Target, a core-binding domain-containing protein from Peribacillus simplex: MFIKDLLKEFTFDLQIKNYSKRTIETYNYNVGQLINFLETHHDISDVEDVSSLHIKKFIQYQKEIGNKPNYINTIIKSLRAFYSYLVNEEYVSLNALAKIKLLKEDKIVIKTFTDKIASMWQSTLNRRFFMLIKSAGIRPVNFLSLVQG
Starting antibody, heavy-chain and light-chain variable domains: VH: DVQLQESGPSLVKPSQTLSLTCSVTGDDIELTRWSWIRKFPGNRLEYMGYVLGEGHTLYNPSLKSRISITRDTSKNQYYLDLNSVTTEDTATYYCANGGLKYWGQGTLVTVSA VL: DIVLTQSPATLSVTPGNSVSLSCRASQSIFSSLHWYQQKSHESPRLLIKYASILLSGIPSRFSGSGSGTDFTLSINSVETEDFGMYFCQQSYKALSTFGGGTKLEIK

Predicted starting complex, target first:
């Protein structure tokens, strides 16, 4: 069966279940990215031709074009919802997403720099340095670079 | 581009097993499904079944007890075995990809005493 | 099984004229219908996928329409190389079926 027709059926099902317009648009966009990849890289348009290997190649492709794990995981979650629908409605017997795990996400803790400034304010020596920097118009980030460097 | 080529005998005796090979170039056989189709005298086409690159198969129920479709990913080949043939199995046999976009040249197999 | 009924069985046409070939499914198959041309001693050639999507390299005089149960292949201004057999095929179910074919021949 044509995957594009199944995506239309899925989005109609979401509308009946009162999902928000934004949520439906997100699913449509993310599943649409898989459909486009299958057509352009594998010449596949039929749901019966899609394997777990194609899903793994799609994830690899998303990494190669520079997308981060957080973003790719939103796509994987959308694909899981779509395939859950396909299995539940008996359009497919095998779930191509069943063994696909989410990627380990990178965590960037911007708060760490703020915590270092806060700890420097608690020291008597650091309080004197911060008062000097503040009076000279030097931002704390520039001062921290000089001390560490 | 994907290319498919059938090979095997052109003449098979009744009650024997018809065995054909499809050699695939230009695609990895593990990625998708691969089909066998036959065309009878009188221009009737019959879809016989498929094998997925992962090994799972689907067979036409009219052939289920007689048909086997297998694959060898190391050779990039897949195979048709049709047991206990009769003269009614005389046909041109085609291999094709899952989308039936790429077809082999076809091989005529005659079942005759 | 999904039965595909093609009509007419034979269609005679003078080159330059336009024709329409019909394929009717025994149940709705949405847009999962495909059209093939097969000339003598050749393998089937996919012309149109999913009712209306023309394959690359197929002349623009070929077009397809329909959805559900009724499908049409149209050839605008038939050329001499267009004569041969035409088959429809459904991929709605995992087990595909084919129509009985329409022979397009010179009038």
């Amino acid at each position: 069966m044509f995957i594009k027709d199944l995506l239309k059926e899925f989005t109609f099902d979401l509308q009946i279940k009162n999902y928000s317009k934004r949520t439906i648009e997100t699913y449509n966009y993310n599943v649409g990215q898989l459909i486009n990849f299958l057509e352009t890289h594998h010449d596949i348009s039929d749901v019966e031709d899609v394997s777990s290997l194609h899903i793994k190649k799609f994830i690899q492709y998303q990494k190669e074009i520079g997308n981060k794990p957080n973003y790719i995981n939103t796509i994987i979650k959308s694909l899981r919802a779509f395939y859950s629908y396909l299995v539940n409605e008996e359009y497919v017997s095998l779930n191509a997403l069943a063994k696909i795990k989410l990627l380990k996400e990178d965590k960037i803790v911007i708060k760490t720099f703020t915590d270092k400034i806060a700890s420097m304010w608690q020291s008597t020596l650091n309080r004197r340095f911060f008062m000097l920097i503040k009076s000279a118009g030097i931002r704390p980030v520039n001062f921290l670079s000089l001390v560490q460097g | 581009d994907v290319q498919l080529q059938e090979s095997g005998p052109s003449l098979v005796k009744p009650s024997q097993t018809l065995s054909l090979t499809c050699s695939v170039t230009g695609d990895d056989i593990e990625l998708t499904r691969w089909s066998w189709i036959r065309k009878f005298p009188g221009n009737r086409l019959e879809y016989m079944g498929y094998v997925l690159g992962e090994g799972h198969t689907l067979y036409n129920p009219s052939l289920k007890s007689r048909i086997s479709i297998t694959r060898d990913t190391s050779k990039n080949q897949y195979y048709l075995d049709l047991n206990s043939v009769t003269t009614e199995d005389t046909a041109t046999y085609y291999c094709a990809n899952g989308g039936l976009k790429y077809w082999g040249q076809g091989t005529l197999v005659t079942v005759s005493a | 099984d999904i039965v595909l009924t093609q009509s007419p069985a034979t269609l005679s046409v003078t080159p330059g004229n336009s024709v329409s070939l019909s394929c009717r499914a025994s149940q709705s198959i949405f847009s999962s219908l495909h059209w093939y041309q097969q000339k003598s001693h050749e393998s089937p050639r996919l012309l149109i996928k999913y009712a209306s999507i023309l394959l690359s390299g197929i002349p623009s005089r070929f077009s397809g329409s329909g959805s559900g149960t009724d499908f049409t292949l149209s050839i605008n201004s038939v050329e001499t190389e267009d004569f041969g057999m035409y088959f429809c095929q459904q991929s709605y179910k995992a087990l595909s079926t084919f129509g009985g074919g329409t022979k397009l021949e010179i009038k």

Core-binding domains are best known as DNA-gripping parts of tyrosine recombinases. The patch of interest here combines the target's first residues, M1 and F2, with D5 and E9 on the first helix, an acidic stretch from H42 to D49, the turn and helix start from V50 to K57, and a small loop at Y91, S93 and L94. Negative charge dominates: D5, E9, D43, D46, E48 and D49 all lie within it, with K57 as a positive exception at one edge.

The starting antibody divides this surface between its chains. Heavy-chain R33 forms salt bridges with D46 and D49, and heavy-chain K101 forms one with D43. Heavy-chain L31 sits against L53 and K57. On the other side, light-chain F30 and Y92 cover M1, while light-chain Y50 rests on F2 and S45. Antibody residues are numbered sequentially along each chain.

Every structure below, and every rise or fall in binding, is calculated by a structure prediction model; nothing has been measured. Each variant is compared with the running best, which at first is the starting antibody.

## Heavy-chain L31I, light-chain S31L and I53P

This variant carries three mutations. Heavy-chain L31, in CDR-H1, packs against L53 and K57, and its backbone hydrogen-bonds S51 and H54. Light-chain S31, in CDR-L1, hydrogen-bonds D5. Light-chain I53, in CDR-L2, has no lasting contact with the target.

Computed binding goes down, so the starting antibody remains the running best. Heavy-chain I31 keeps only weak contacts with its old neighbors, and light-chain L31 and P53 have no stable ones. The heavy-chain K101 salt bridge with D43 also disappears. Light-chain S31L probably contributes, since leucine cannot replace serine's hydrogen bond to an acid, but the three mutations are not separated.

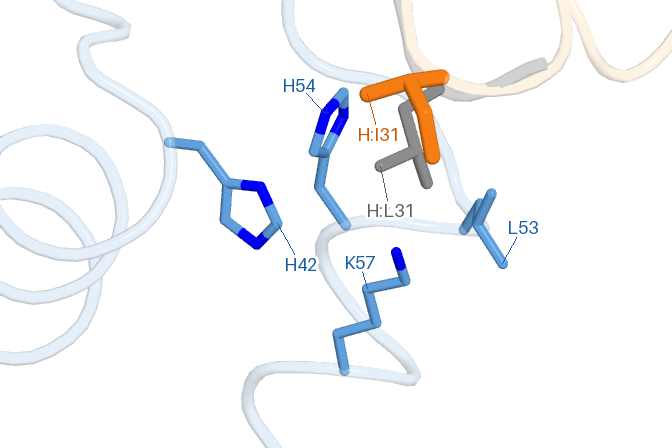
Heavy-chain L31I, with the old side chain in gray, the new one in orange and target residues H42, L53, H54 and K57 in blue. Dashes in these pictures mark polar contacts in a single prediction; the text counts only contacts that most of the models share.

## Light-chain Y50T

Light-chain Y50, in CDR-L2, packs on F2 and S45, and its side chain hydrogen-bonds the backbone of D46. The single mutation here replaces it with threonine.

The change is expected to hurt, and the running best stays as it is. The model does not settle on a reliable arrangement for this variant, so no new contacts can be read from it. A likely reason is size: threonine is much smaller than tyrosine and offers less surface to F2.

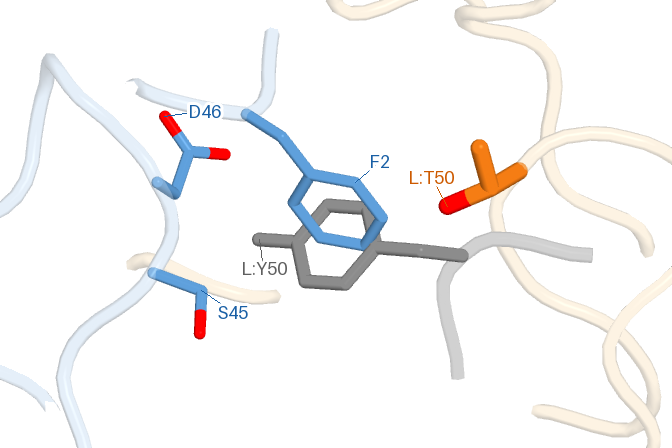
Light-chain Y50T, shown with target residues F2, S45 and D46.

## Heavy-chain Y102D and light-chain A94S

Heavy-chain Y102, in CDR-H3, makes no steady contact with the target. Light-chain A94, in CDR-L3, packs on E48. Both are mutated together, to aspartate and serine.

Computed binding hardly moves, and the running best is kept. Heavy-chain D102 still has no steady partner, and light-chain S94 makes only slight contact with E48 and E90. Around them, heavy-chain R33 loses its salt bridge with D46, while heavy-chain H56 gains contacts with S93. These shifts may offset one another, though the contacts alone cannot prove it.

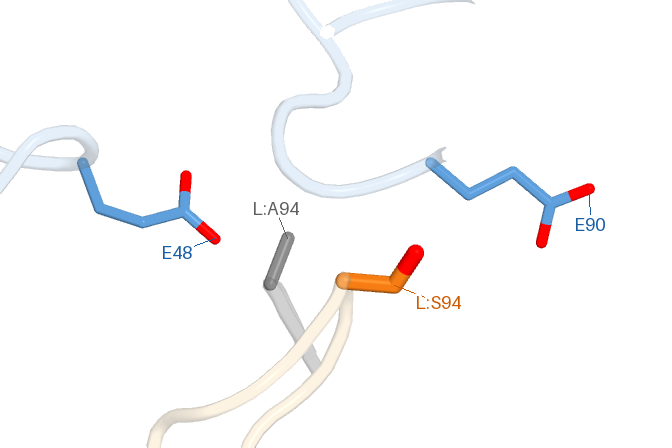
Light-chain A94S, with the old binder laid onto the new pose and target residues E48 and E90 drawn.

## Light-chain F30G and A94S

Here A94S returns with a different partner. Light-chain F30, in CDR-L1, packs on M1 and E9; glycine removes its whole side chain. Light-chain A94 again starts out packed on E48.

The prediction is once more about level, and the starting antibody is still the running best. Light-chain G30 is left with a faint contact to D5, and S94 with a faint one to E48. Since the pair costs so little, the phenylalanine's packing is probably not essential in this model, although a small gain from one mutation could hide a small loss from the other.

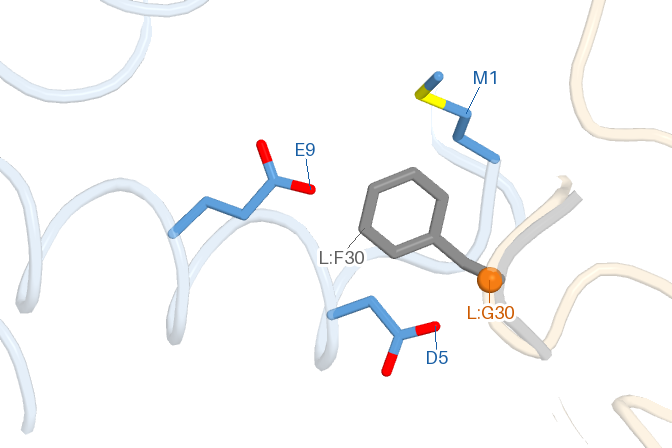
Light-chain F30G, shown with target residues M1, D5 and E9.

## Light-chain Y50L

This variant returns to light-chain Y50, with its packing on F2 and S45 and its hydrogen bond to the D46 backbone. The mutation is to leucine, which is greasy and larger than threonine but has neither ring nor hydroxyl.

Computed binding goes down sharply, and the running best is unchanged. Again the model gives no dependable placement, so there are no new contacts to interpret. Leucine cannot make the tyrosine's hydrogen bond, but that alone does not explain so large a drop.

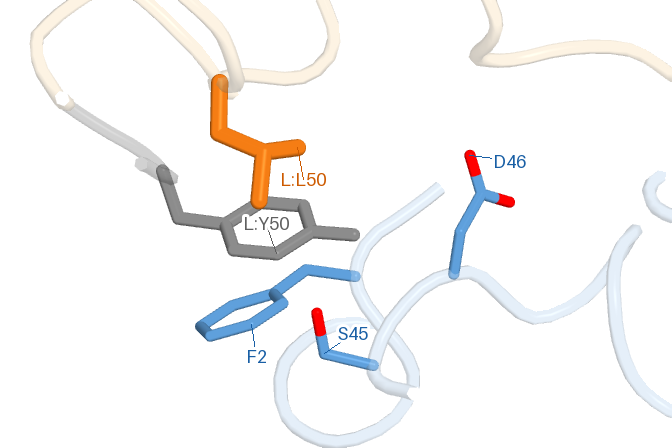
Light-chain Y50L, shown with target residues F2, S45 and D46.

## Light-chain Y92D

Light-chain Y92, in CDR-L3, packs on M1. The mutation swaps this large aromatic residue for a small, negatively charged aspartate.

It is expected to hurt badly, and the running best stands. The predicted arrangement is too uncertain to yield contacts. The likeliest reason is the loss of the aromatic ring that covers M1, a greasy residue that aspartate is poorly suited to pack against.

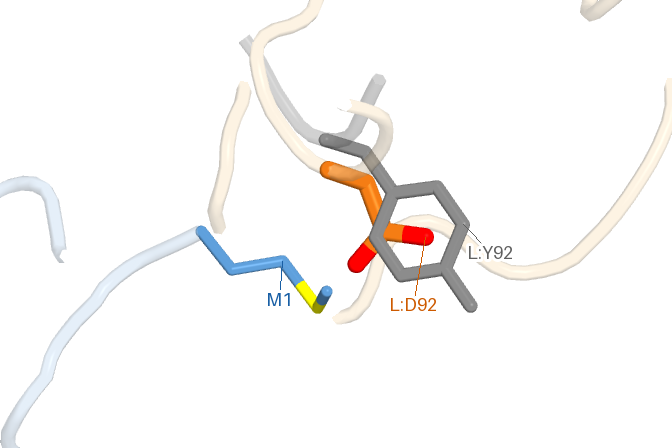
Light-chain Y92D, shown with target residue M1.

## Heavy-chain T32R

Heavy-chain T32, in CDR-H1, uses its side chain to hydrogen-bond the backbone of D49. Arginine is longer and brings a positive charge.

Computed binding goes up, and this variant becomes the running best. The arginine side chain now hydrogen-bonds the backbone of H42. Nearby, heavy-chain E30 packs on L53 and heavy-chain E54 engages S51 and S52, while the heavy-chain K101 salt bridge with D43 and the light-chain S31 hydrogen bond to D5 are lost. A positive charge probably suits this acidic neighborhood, even though R32 forms no salt bridge of its own.

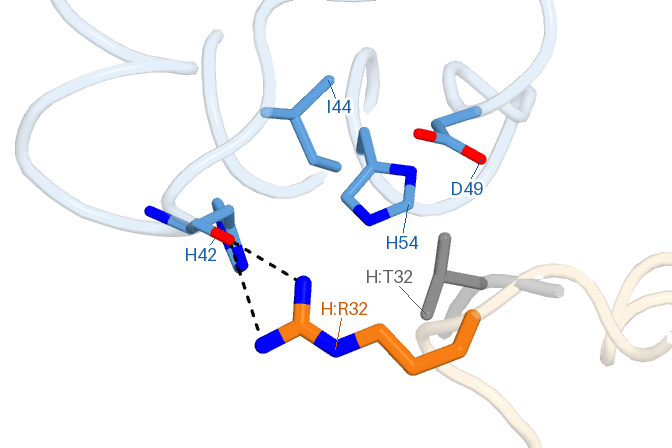
Heavy-chain T32R, shown with target residues H42, I44, D49 and H54.

## Heavy-chain Y50K and light-chain I53F

Heavy-chain Y50, in CDR-H2, hydrogen-bonds E48 and S93. Light-chain I53 only grazes F2. They become lysine and phenylalanine, in the background that now includes heavy-chain R32.

Computed binding falls steeply, so the T32R variant remains the running best. Heavy-chain K50 does form a salt bridge with E48, and light-chain F53 finds no steady contact. Meanwhile heavy-chain H56 loses S93, and light-chain S91 loses its backbone pairing with M1. The new salt bridge evidently does not make up for the rest, but the contacts do not show which mutation does the damage.

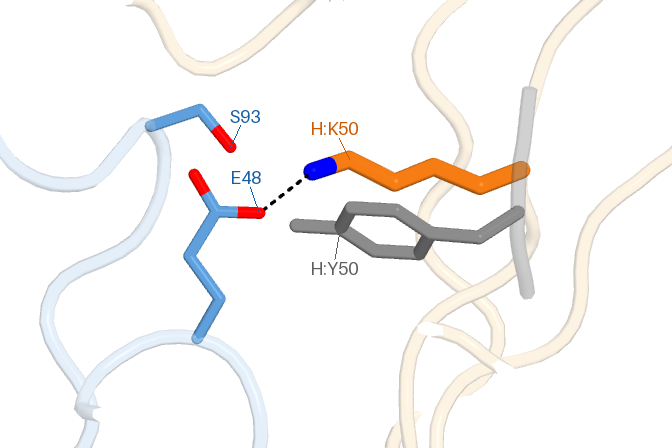
Heavy-chain Y50K, shown with target residues E48 and S93.

## Heavy-chain R32T and E54D, light-chain Y50L

One of these three mutations, R32T, restores the original threonine and gives up the arginine's hydrogen bond to the H42 backbone. Heavy-chain E54, in CDR-H2, packs on S51 and S52 and hydrogen-bonds S52 and L53. Light-chain Y50 packs on F2 and hydrogen-bonds D46.

The combination is expected to hurt severely, and the running best keeps all three original residues. No trustworthy contacts emerge for the replacements. Light-chain Y50L also does badly alone in the starting antibody, so it is a plausible contributor, but this variant cannot apportion the loss.

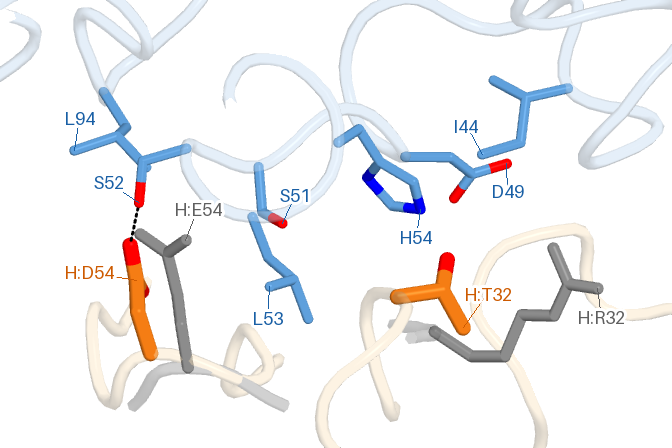
Heavy-chain E54D and R32T, shown with target residues I44, D49, S51, S52, L53, H54 and L94.

## Light-chain Y50I

The same light-chain tyrosine, packed on F2 and hydrogen-bonded to D46, is now changed to isoleucine and nothing else is altered.

This time computed binding is essentially unchanged, and the running best is retained. Light-chain I50 still packs on F2 but no longer hydrogen-bonds D46. Greasy packing on F2 may therefore be enough here. Why isoleucine is tolerated when leucine is not remains unexplained by the contacts, and leucine's solo test was in the earlier background, without heavy-chain R32.

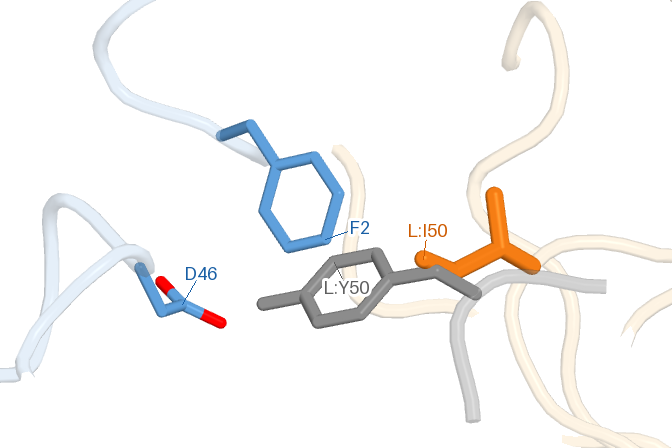
Light-chain Y50I, shown with target residues F2 and D46.

## Heavy-chain G98H and light-chain S91N

Heavy-chain G98, in CDR-H3, just reaches D49. Light-chain S91, in CDR-L3, pairs backbone to backbone with M1. The mutations introduce histidine and asparagine.

The result is neutral, and the running best does not change. Heavy-chain H98 packs on D49, while light-chain N91 hydrogen-bonds D46 but gives up the pairing with M1. One plausible reading is that a gain on one side pays for a loss on the other.

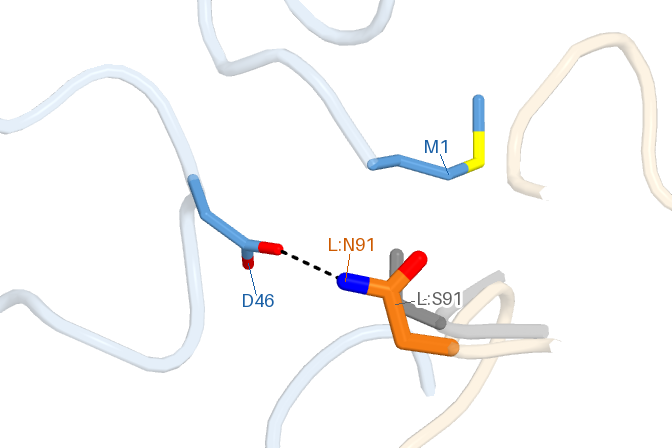
Light-chain S91N, shown with target residues M1 and D46.

## Heavy-chain H56F

Heavy-chain H56, in CDR-H2, packs on S93 and L94 and hydrogen-bonds S93. Phenylalanine keeps a ring but cannot form that hydrogen bond.

Computed binding holds steady, and H56 stays in the running best. Heavy-chain F56 still packs on S93 and L94, though heavy-chain Y50 also loses its hydrogen bond to S93. The retained aromatic packing probably accounts for the tolerance.

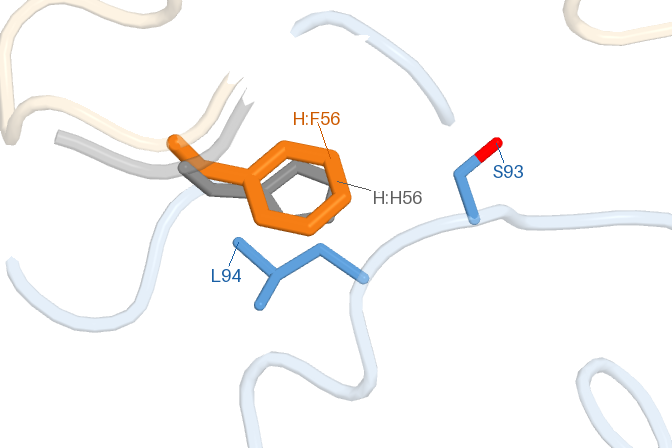
Heavy-chain H56F, shown with target residues S93 and L94.

## Light-chain Y92F

Light-chain Y92 packs on M1 and, in the current background, on the target's Y91. Phenylalanine differs from it only by lacking the hydroxyl.

The prediction shows no real difference, so the running best carries on with tyrosine. Light-chain F92 packs on the same two residues. Set beside the steep loss with aspartate, this suggests that the ring matters here and the hydroxyl matters little.

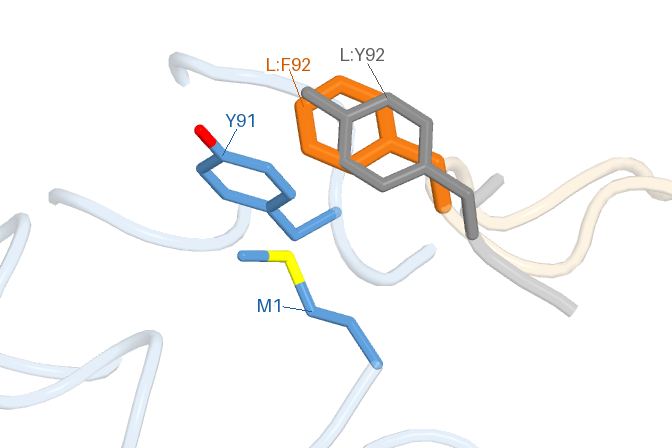
Light-chain Y92F, shown with target residues M1 and Y91.

## Heavy-chain L52R and H56Y

Both mutations are in CDR-H2. Heavy-chain L52 packs on S51. Heavy-chain H56 packs on S93 and L94 and hydrogen-bonds S93.

Computed binding goes up, and the double mutant is the new running best. The side chain of heavy-chain R52 hydrogen-bonds the backbones of E48 and V50 while still packing on S51. Heavy-chain Y56 keeps the packing on S93 and L94 without the hydrogen bond. The salt bridge between heavy-chain K101 and D43 also returns. Arginine's added polar reach is a likely source of the gain, but the two mutations are tested only as a pair.

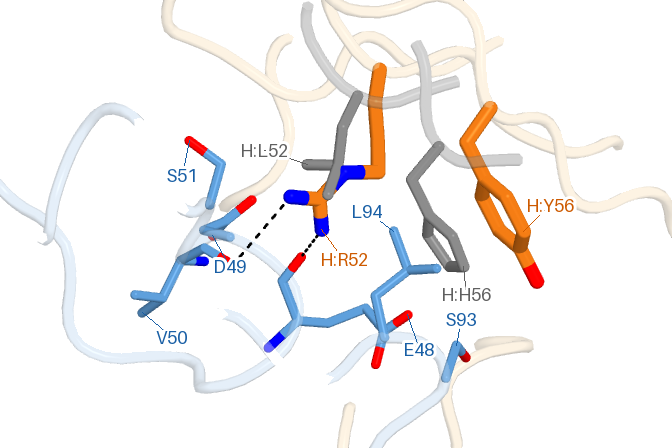
Heavy-chain L52R and H56Y, shown with target residues E48, D49, V50, S51, S93 and L94.

## Heavy-chain W34S and G98R, light-chain F30R

Heavy-chain W34, in CDR-H1, has no steady contact with the target, and heavy-chain G98 only brushes D49. Light-chain F30 packs on M1, D5 and E9. The replacements are a serine and two arginines.

The trio is expected to help, and it takes over as the running best. Heavy-chain R98 packs on D43 and forms a salt bridge with it; light-chain R30 forms one with E9 and still packs on M1. Heavy-chain S34 remains without a steady contact. Placing positive charge opposite two acids is the likely benefit, though the share due to each mutation is unknown.

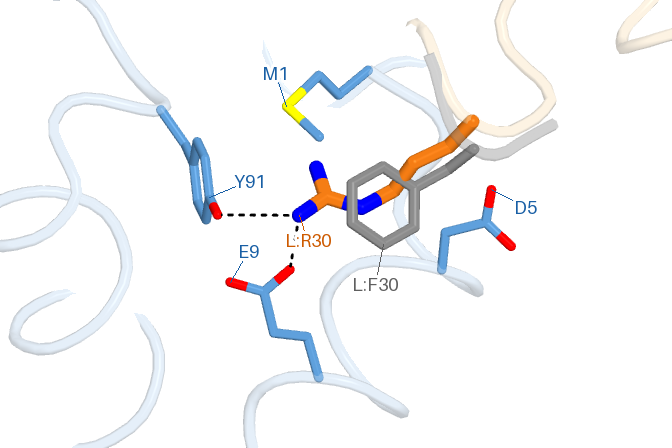
Light-chain F30R, shown with target residues M1, D5, E9 and Y91.

## Heavy-chain L31D, R52Y and G99E

Heavy-chain L31 packs on L53, H54 and K57, with a backbone hydrogen bond to H54. Heavy-chain R52 hydrogen-bonds the backbones of E48 and V50. Heavy-chain G99, in CDR-H3, scarcely meets D49. All three change at once.

Computed binding drops heavily, and the running best is left intact. The new residues are far from idle: heavy-chain D31 forms a salt bridge with K57, Y52 hydrogen-bonds the D49 backbone, and E99 hydrogen-bonds the backbones of S45 and D46. But E99 also brings its negative charge close to D49, and that repulsion is a plausible part of the loss, which cannot be divided among the three.

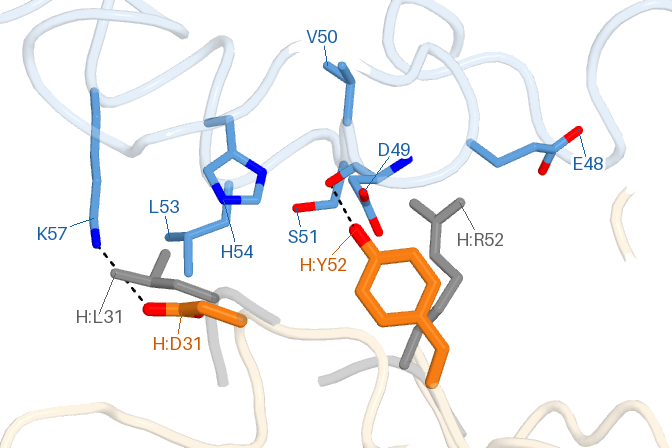
Heavy-chain R52Y and L31D, shown with target residues E48, D49, V50, S51, L53, H54 and K57.

## Heavy-chain E54L

Heavy-chain E54 now has only light contact with S51 and L94. Leucine removes its negative charge and offers a greasy side chain instead.

Computed binding stays about where it was, and the running best keeps its glutamate. Heavy-chain L54 packs on L53, and heavy-chain R52 gains a salt bridge with E48. These look favorable, yet the contacts do not explain why they bring no overall gain.

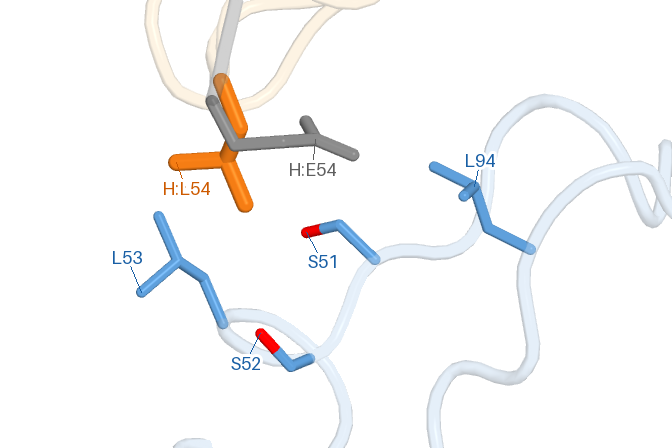
Heavy-chain E54L, shown with target residues S51, S52, L53 and L94.

## The overall best

The best design is the variant that added heavy-chain W34S and G98R and light-chain F30R to the earlier heavy-chain T32R, L52R and H56Y. Its computed binding is far better than that of the starting antibody, and the model is confident of the interface.

Final antibody, heavy-chain and light-chain variable domains: VH: DVQLQESGPSLVKPSQTLSLTCSVTGDDIELRRSSWIRKFPGNRLEYMGYVRGEGYTLYNPSLKSRISITRDTSKNQYYLDLNSVTTEDTATYYCANRGLKYWGQGTLVTVSA VL: DIVLTQSPATLSVTPGNSVSLSCRASQSIRSSLHWYQQKSHESPRLLIKYASILLSGIPSRFSGSGSGTDFTLSINSVETEDFGMYFCQQSYKALSTFGGGTKLEIK

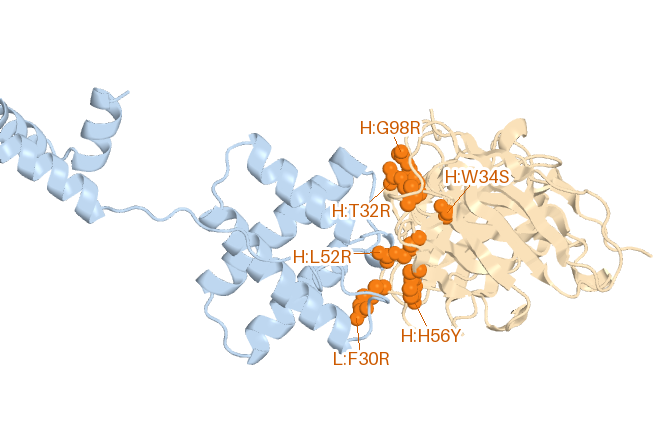
The whole final complex, with the target in pale blue, the binder in pale orange and the side chains that differ from the start as orange spheres.

## What this target wants from a binder

The predictions favor positive charge against the acidic surface. Heavy-chain R32 has the clearest support, because it improves computed binding as a single mutation. Heavy-chain R52 and R98 and light-chain R30 arrive in groups that help, so their separate worth is unproven. Heavy-chain R33 and K101, never mutated, face D46, D49 and D43 in the final model and are sensible to keep. A salt bridge is no guarantee, however: the pair containing heavy-chain Y50K gains one with E48 and still does far worse.

At the target's first residues, the predictions favor an aromatic side chain at light-chain position 92, where phenylalanine matches tyrosine and aspartate fails. Light-chain position 50 is best left as tyrosine; isoleucine is tolerated in the improved background, whereas threonine and leucine are expected to hurt in the original one. Around S93 and L94, heavy-chain position 56 accepts histidine or phenylalanine equally, and tyrosine is part of a pair that helps.

Added negative charge near D49 deserves caution, as the group containing heavy-chain G99E suggests without proving. Heavy-chain L31 also seems worth keeping, since both groups that replace it do worse. Heavy-chain E54 looks more adjustable, with leucine making no clear difference.